User: What is the target, and where does the binder sit?

Advisor: The target is a YbjN domain-containing protein from Cyanophyceae. The site combines helical surfaces with loops, mostly near the N-terminus. All structures and binding effects here are computed, with no experimental test.

User: The target sequence is: MTLDPIAPTLAPDSEASLELGLNPIEIIEAVISGLDQSGNPLVNHSDDSSIWKFTYGSATVFVQLTGIGADSTITTWSPVLNLPVANPPGLYEKLLELNWLTTLEARFAIFEHQVMILTSRTLAEIGPGEIARGITIVANLADDYDDALQAEFPAA

The starting nanobody is: QVQLVESGGGLVQAGGSLRLSCAASGFTFRILAMNWFRRAPGKEREFVAAILWSIGRTFYTDSVQGRFTISRDHAKNTVSLQMNSLRPEDTAVYYCAAYTLNGYDLEVYWGQGTRVTVSA

Structure prediction before any mutation:
């Protein structure tokens, strides 16, 4: 249902990123500050990369922005389960089912002996809404599934 | 029924001060940031200042740095812009904007604007 125009006089002229007045780093910081529950999110800036760490419910979430300009990549991830587990084939089947049923544009994957939930996008074709959505989806999925996967798939 | 209502605009002489206010109502979602933009006659709308709602970090365009101060009042759901040392080039319609996170969706809401005229 579309509500009556609340701010009718000056619709945005063009792309949402121009209307925010914030660059991608500032957008990331705005989203993290709104989600973080630790009270002390961390950031590290290097030559062509920035990485943030924050807490959302039970989950630790990382956001990394690599590169400069339109070719930059934003990657959000959260570890949800350490490997090895007692029932690896059961876990793998479960993760594949969840990727079909629940993860939207994110996905579970395995890296360096951990199950992660992640999304990764180039900035060239996304605006502030997609940046916010990517961070928020990973945070919510990690929080929703980390305890459940750990309980169902205990360590080996 | 989300509303942003600006106030405090008017006519002021160069070197003077003015305080703009923006009252937000009807928001049931998380506000991430509130911003001020301005549009001078014949020009495109430009960013002036922003404040991150939860942590209070502020950002300013270079031409207003040191002269304008953005602030927030959580209890009243208002953002303010204190404008000091005003110059004729600050003449514009000033717009309040609120950026919200509704579930996974980033949304932006705009006020109708308040006019500021700075006479020489």
């Amino acid at each position: 249902m579309t509500l009556d125009p609340i701010a009718p006089t000056l619709a945005p002229d063009s792309e949402a990123s121009l209307e925010l007045g914030l660059n991608p780093i500032e957008i990331i910081e705005a989203v993290i500050s709104g989600l973080d529950q630790s009270g002390n999110p961390l950031v590290n800036h290097s030559d062509d990369s920035s990485i943030w760490k924050f807490t959302y419910g039970s989950a630790t979430v990382f956001v990394q922005l690599t590169g400069i300009g339109a070719d930059s990549t934003i990657t959000t991830w959260s570890p949800v389960l350490n490997l090895p587990v007692a029932n690896p084939p059961g876990l793998y089947e479960k993760l594949l089912e969840l990727n079909w049923l629940t993860t939207l544009e994110a996905r579970f994957a395995i890296f360096e002996h951990q199950v992660m939930i992640l999304t990764s996008r180039t900035l060239a074709e996304i605006g502030p809404g997609e940046i916010a959505r990517g961070i928020t989806i990973v945070a919510n999925l990690a929080d929703d599934y980390d305890d459940a996967l750990q309980a169902e798939f205990p360590a080996a | 029924q989300v509303q942003l209502v600006e106030s405090g605009g008017g006519l002021v002489q160069a070197g003077g001060s003015l305080r703009l206010s923006c009252a937000a109502s009807g928001f049931t979602f998380r506000i991430l940031a509130m911003n001020w933009f301005r549009r001078a006659p014949g020009k495109e709308r430009e960013f002036v200042a922003a404040i991150l709602w939860s942590i209070g970090r502020t950002f300013y365009t270079d031409s207003v740095q040191g002269r304008f101060t953005i602030s927030r009042d959580h209890a009243k759901n208002t953002v303010s812009l204190q404008m000091n040392s005003l110059r004729p080039e600050d003449t514009a319609v000033y717009y309040c904007a609120a950026y919200t996170l509704n579930g996974y969706d980033l949304e932006v809401y705009w006020g109708q604007g308040t006019r500021v005229t700075v006479s020489a």

Numbering runs sequentially along each chain, without an antibody scheme. In the binder's CDR3, Leu106 rests against target Pro128, Gly129 and Ala132. Leu106 to Ile: keep or toss, binding-wise?

Advisor: Toss; predicted binding is much worse than for the parent, meaning the best design so far. The candidate has no reliable modelled placement, so its contacts are unknown. Isoleucine branches closer to the backbone, which may fit this patch poorly.

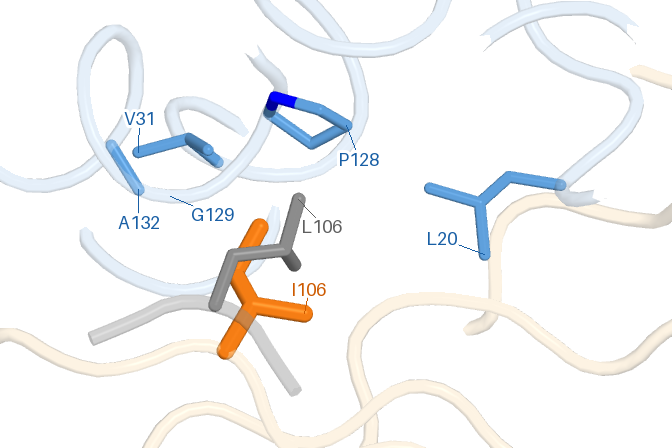
Binder Leu106 to Ile, with the old side chain gray, the new one orange, and target residues including Pro128, Gly129 and Ala132 blue. Here and below, any dashes link polar atoms that lie close in one sampled model; some don't hold up in repeat predictions, and the text doesn't count them.

User: Binder Tyr104, also in CDR3, lies against target Leu104, Arg133, Thr136, Ile137 and Asn140. True or false: Tyr104 to Trp makes the nanobody a weaker binder.

Advisor: True, it is predicted to become weaker. No dependable bound structure emerges, but tryptophan's double ring may be too bulky for this mostly helical surface.

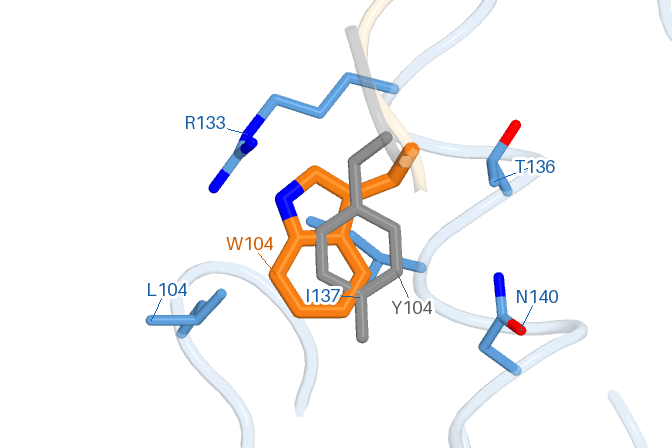
Binder Tyr104 to Trp beside target Leu104, Arg133 and Ile137.

User: Can you tell me whether Tyr104 to Gln, at that same patch, improves or worsens binding?

Advisor: It worsens predicted binding greatly, and the binder's placement is uncertain. A flexible, polar glutamine probably cannot replace the ring's hydrophobic packing.

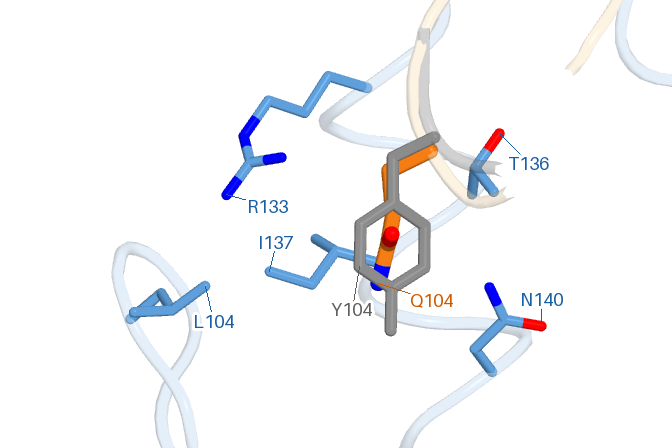
Binder Tyr104 to Gln beside target Arg133, Thr136 and Asn140.

User: Tyr99 in CDR3 contacts target Glu19 and Leu20 and hydrogen-bonds to the Glu19 backbone. Could Tyr99 to Arg weaken the interaction?

Advisor: Yes, it is expected to weaken it sharply, leaving no trustworthy model of the contacts. A positive charge near glutamate sounds attractive, but this spot probably depends on a ring that covers the loop while presenting a hydroxyl to its backbone.

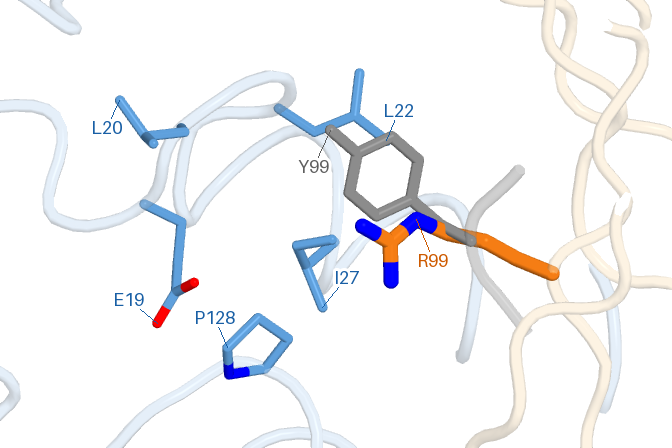
Binder Tyr99 to Arg near target Glu19, Leu20 and Leu22.

User: Back at binder Tyr104, against the target helix around Ile137, is Tyr104 to Phe harmful or helpful to the complex?

Advisor: Neither; the prediction is roughly neutral, and the parent stays. The binder shifts, yet phenylalanine touches the same target residues, suggesting that the hydroxyl adds little here.

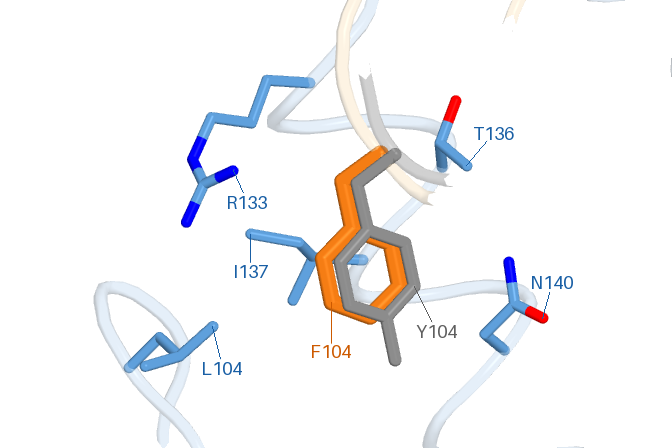
Binder Tyr104 to Phe with target Leu104, Thr136 and Ile137.

User: Leu101 in CDR3 touches target Leu35. Would you keep the Leu101 to Val candidate or drop it?

Advisor: Drop it; predicted binding suffers badly. The model settles on no convincing complex. Valine is shorter and may fail to reach its hydrophobic partner.

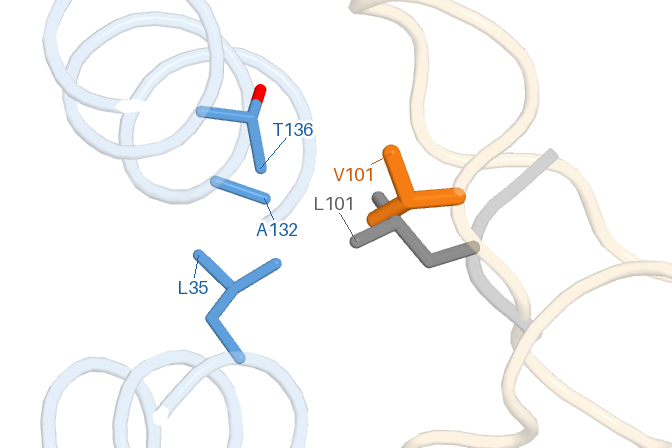
Binder Leu101 to Val near target Leu35, Ala132 and Thr136.

User: In CDR1, Leu32 sits against target Val31 and Gly34. Leu32 to Phe: keep or toss?

Advisor: Toss; computed binding falls steeply, with no clear bound arrangement. Glycine lets the target helix come close, possibly leaving too little room for a rigid ring.

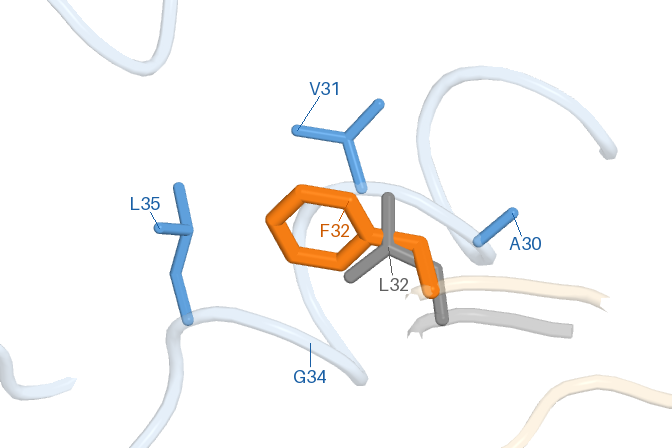
Binder Leu32 to Phe beside target Ala30, Val31 and Gly34.

User: Ser54 in CDR2 hydrogen-bonds to the backbone of target Ser33. True or false: Ser54 to Thr weakens binding.

Advisor: False; predicted binding hardly changes, so the parent keeps serine. The binder moves, and threonine only grazes target Ser33 and Gly34. Serine's hydrogen bond may therefore be worth little by itself.

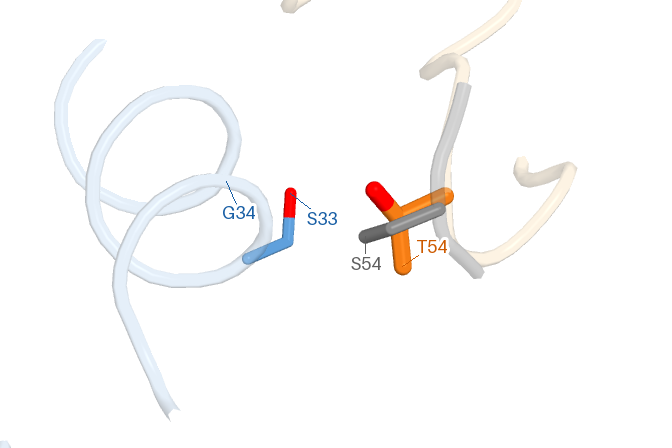
Binder Ser54 to Thr beside target Ser33 and Gly34.

User: Phe59 in CDR2 leans on target Glu26. Can you tell me whether Phe59 to Tyr improves or worsens binding?

Advisor: It improves predicted binding, and this candidate becomes the parent. Tyrosine keeps the contact with target Glu26 and also meets Leu22. The swap preserves the ring while adding a hydroxyl, which plausibly suits this acidic stretch of helix.

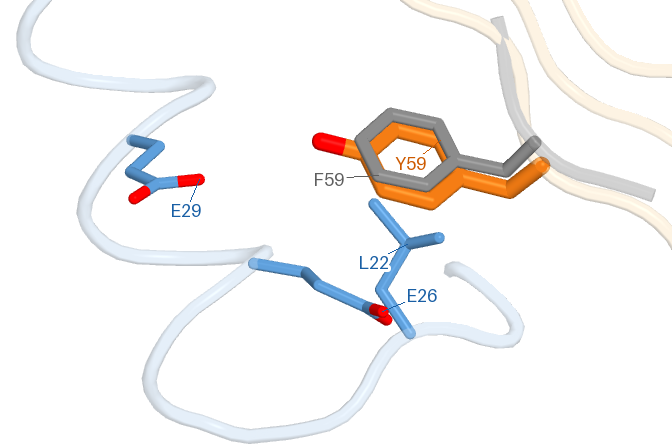
Binder Phe59 to Tyr with target Leu22, Glu26 and Glu29.

User: Val108 in CDR3 touches target Asp13 and Leu18, and shares a backbone-to-backbone hydrogen bond with Asp13. Could Val108 to Tyr weaken the interaction?

Advisor: Yes, the prediction is a much weaker interaction. Tyrosine lies against target Leu20 instead, and the binder is displaced. Binder Tyr99 loses its packing against target Glu19, as does binder Glu107 against target Pro12. The large ring probably cannot fit where the two backbones meet.

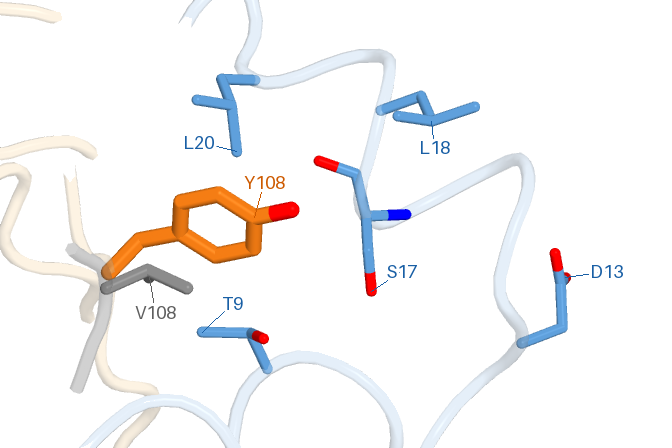
Binder Val108 to Tyr among target Asp13, Leu18 and Leu20.

User: The parent still has Ser54, bonded to the backbone of target Ser33. Is Ser54 to Arg harmful or helpful?

Advisor: Helpful, by the prediction, so the new parent carries Arg54 and Tyr59. The binder adjusts its position, and arginine hydrogen-bonds to the backbones of both target Ser33 and Asp36. Its length and hydrogen-bond donors likely suit the exposed carbonyls at the end of this helix.

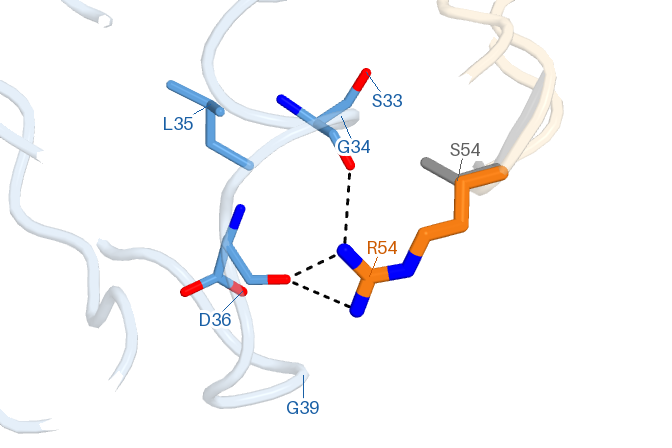
Binder Ser54 to Arg near target Ser33, Gly34 and Asp36.

User: In this parent, binder Tyr59 contacts target Leu22 and Glu26 and hydrogen-bonds to Glu29. Would you keep the Tyr59 to Phe candidate or drop it?

Advisor: Drop it; binding is expected to suffer. Phenylalanine still touches target Leu22 and Glu26 but cannot bond to Glu29, which points to the hydroxyl as tyrosine's advantage. The binder also shifts, and its Val108 leaves target Ser17.

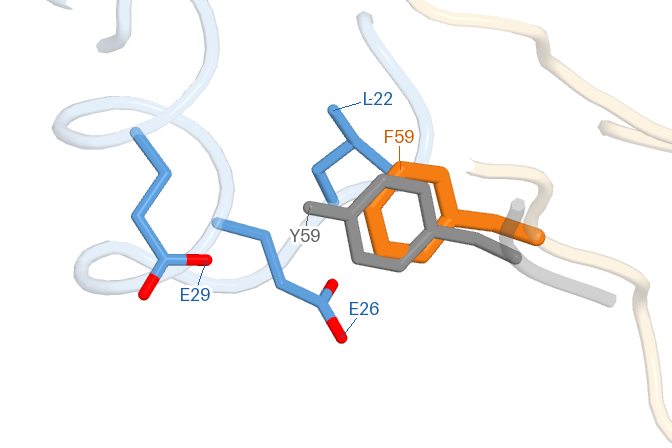
Binder Tyr59 to Phe with target Leu22, Glu26 and Glu29.

User: Take the same tyrosine, with the same partners. Tyr59 to Leu: keep or toss?

Advisor: Toss; modelled binding is far worse. Leucine retains only target Glu26, and the interface rearranges. Binder Leu32, Phe37 and Arg54 gain packing, while binder Ile55, Tyr99 and Val108 lose it against target Ser33, Glu19 and Ser17, respectively. Removing both ring and hydroxyl seems to cost more than removing the hydroxyl alone.

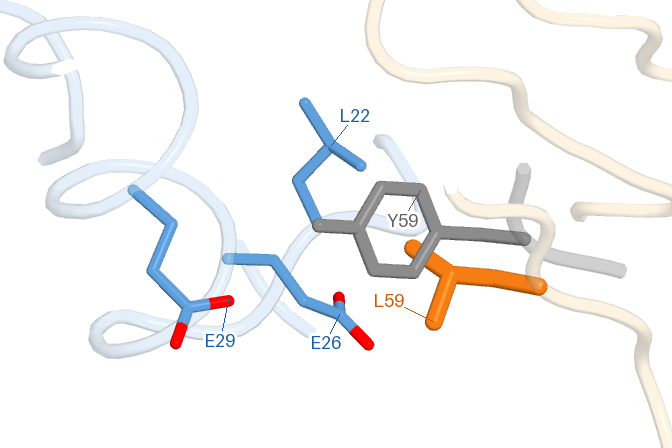
Binder Tyr59 to Leu with target Leu22, Glu26 and Glu29.

User: Binder Arg54 bonds to the target backbone at Ser33 and Asp36. True or false: Arg54 to Tyr makes a weaker binder.

Advisor: True, it is predicted to be far weaker. Tyrosine rests on target Ser33 and Gly34 without those bonds, the binder moves, and its Tyr99 stops packing against target Glu19. A rigid ring is apparently a poor substitute for a flexible donor here.

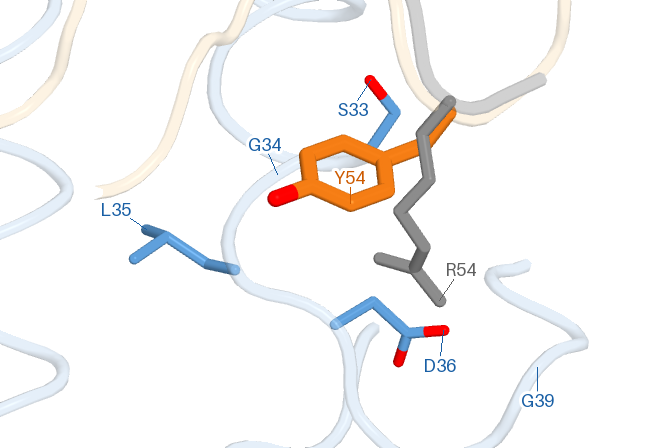
Binder Arg54 to Tyr near target Ser33, Gly34 and Asp36.

User: In the current parent, binder Val108 touches target Ser17. Can you tell me whether Val108 to Ala improves or worsens binding?

Advisor: It improves computed binding, and Ala108 joins the parent. The backbone hydrogen bond with target Asp13, seen earlier with valine, returns. Binder Phe37 gains contact with target Leu20, and binder Leu106 with target Leu18. A smaller side chain probably lets this target segment settle closer, consistent with tyrosine's poor showing.

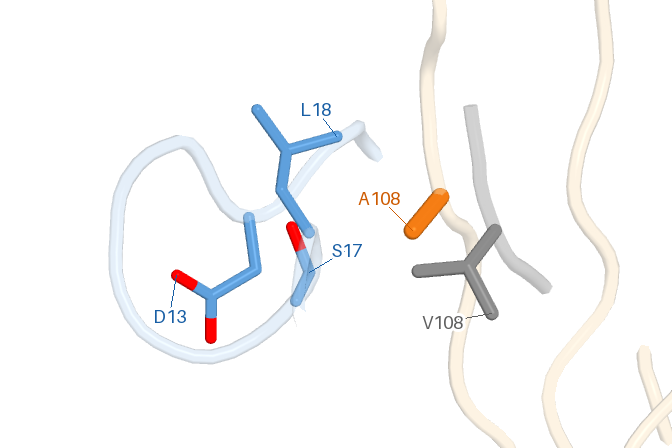
Binder Val108 to Ala beside target Asp13, Ser17 and Leu18.

User: Binder Tyr104 still meets target Leu104, Arg133, Thr136, Ile137 and Asn140. Could Tyr104 to Leu weaken the interaction?

Advisor: Unlikely; it is predicted to stay similar, and the parent keeps tyrosine. Leucine holds target Arg133, Thr136 and Ile137 but misses the others, and binder Phe37 loses contact with target Glu19. Hydrophobic cover of the patch's center appears sufficient, even without a ring.

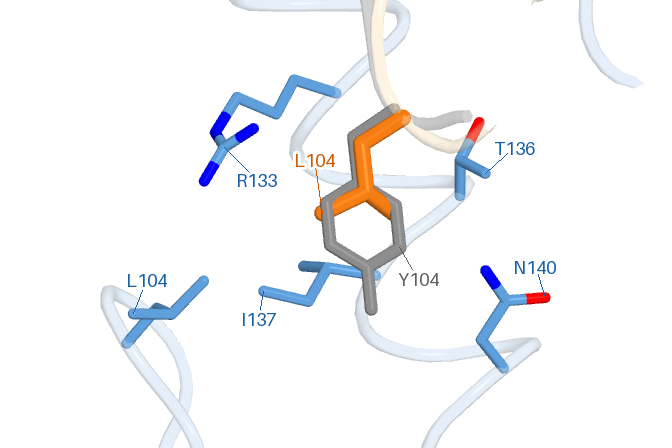
Binder Tyr104 to Leu with target Arg133, Thr136 and Ile137.

User: Which design is best overall?

Advisor: The one combining Ser54 to Arg, Phe59 to Tyr and Val108 to Ala. Its predicted binding is far better than the starting nanobody's, and its interface is modelled with confidence.

Its sequence is: QVQLVESGGGLVQAGGSLRLSCAASGFTFRILAMNWFRRAPGKEREFVAAILWRIGRTYYTDSVQGRFTISRDHAKNTVSLQMNSLRPEDTAVYYCAAYTLNGYDLEAYWGQGTRVTVSA

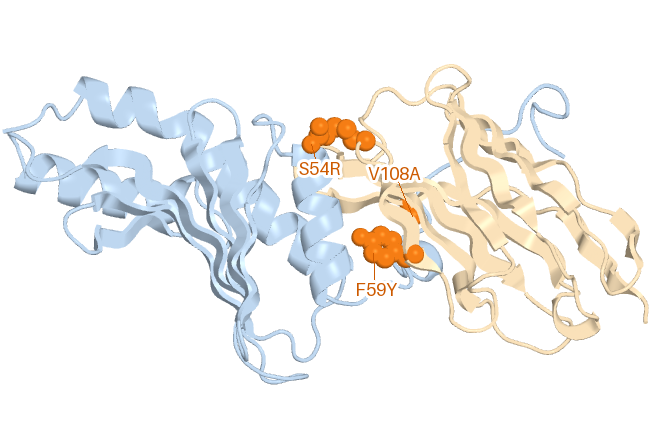
The whole final complex, with the target pale blue, the binder pale orange, and the changed binder side chains Arg54, Tyr59 and Ala108 as orange spheres.

User: What does this target want from a binder?

Advisor: The predictions favor closely fitted hydrophobic side chains against the target's helices: leucine at binder positions 32, 101 and 106, and tyrosine, phenylalanine or leucine at 104. Binder position 108 does best small, probably helping the target's N-terminal segment lie along CDR3.

They also favor well-placed polar groups. Binder Tyr99 offers a ring and a hydrogen bond to the target loop at Glu19, and binder Tyr59 puts a hydroxyl near target Glu29. Binder Arg54 reaches the target backbone at Ser33. The bonds to target Glu29 and Asp36 from these last two residues are absent from the final model, so those explanations remain tentative. That model also has salt bridges from binder Arg57 to target Glu29 and from binder Asp105 to target Arg133, though no swap tests them.

On the binder, the predictions argue against aromatic bulk at 32, 54 and 108, shortening at 101, altered branching at 106, tryptophan or glutamine at 104, arginine at 99, and giving up the tyrosine at 59.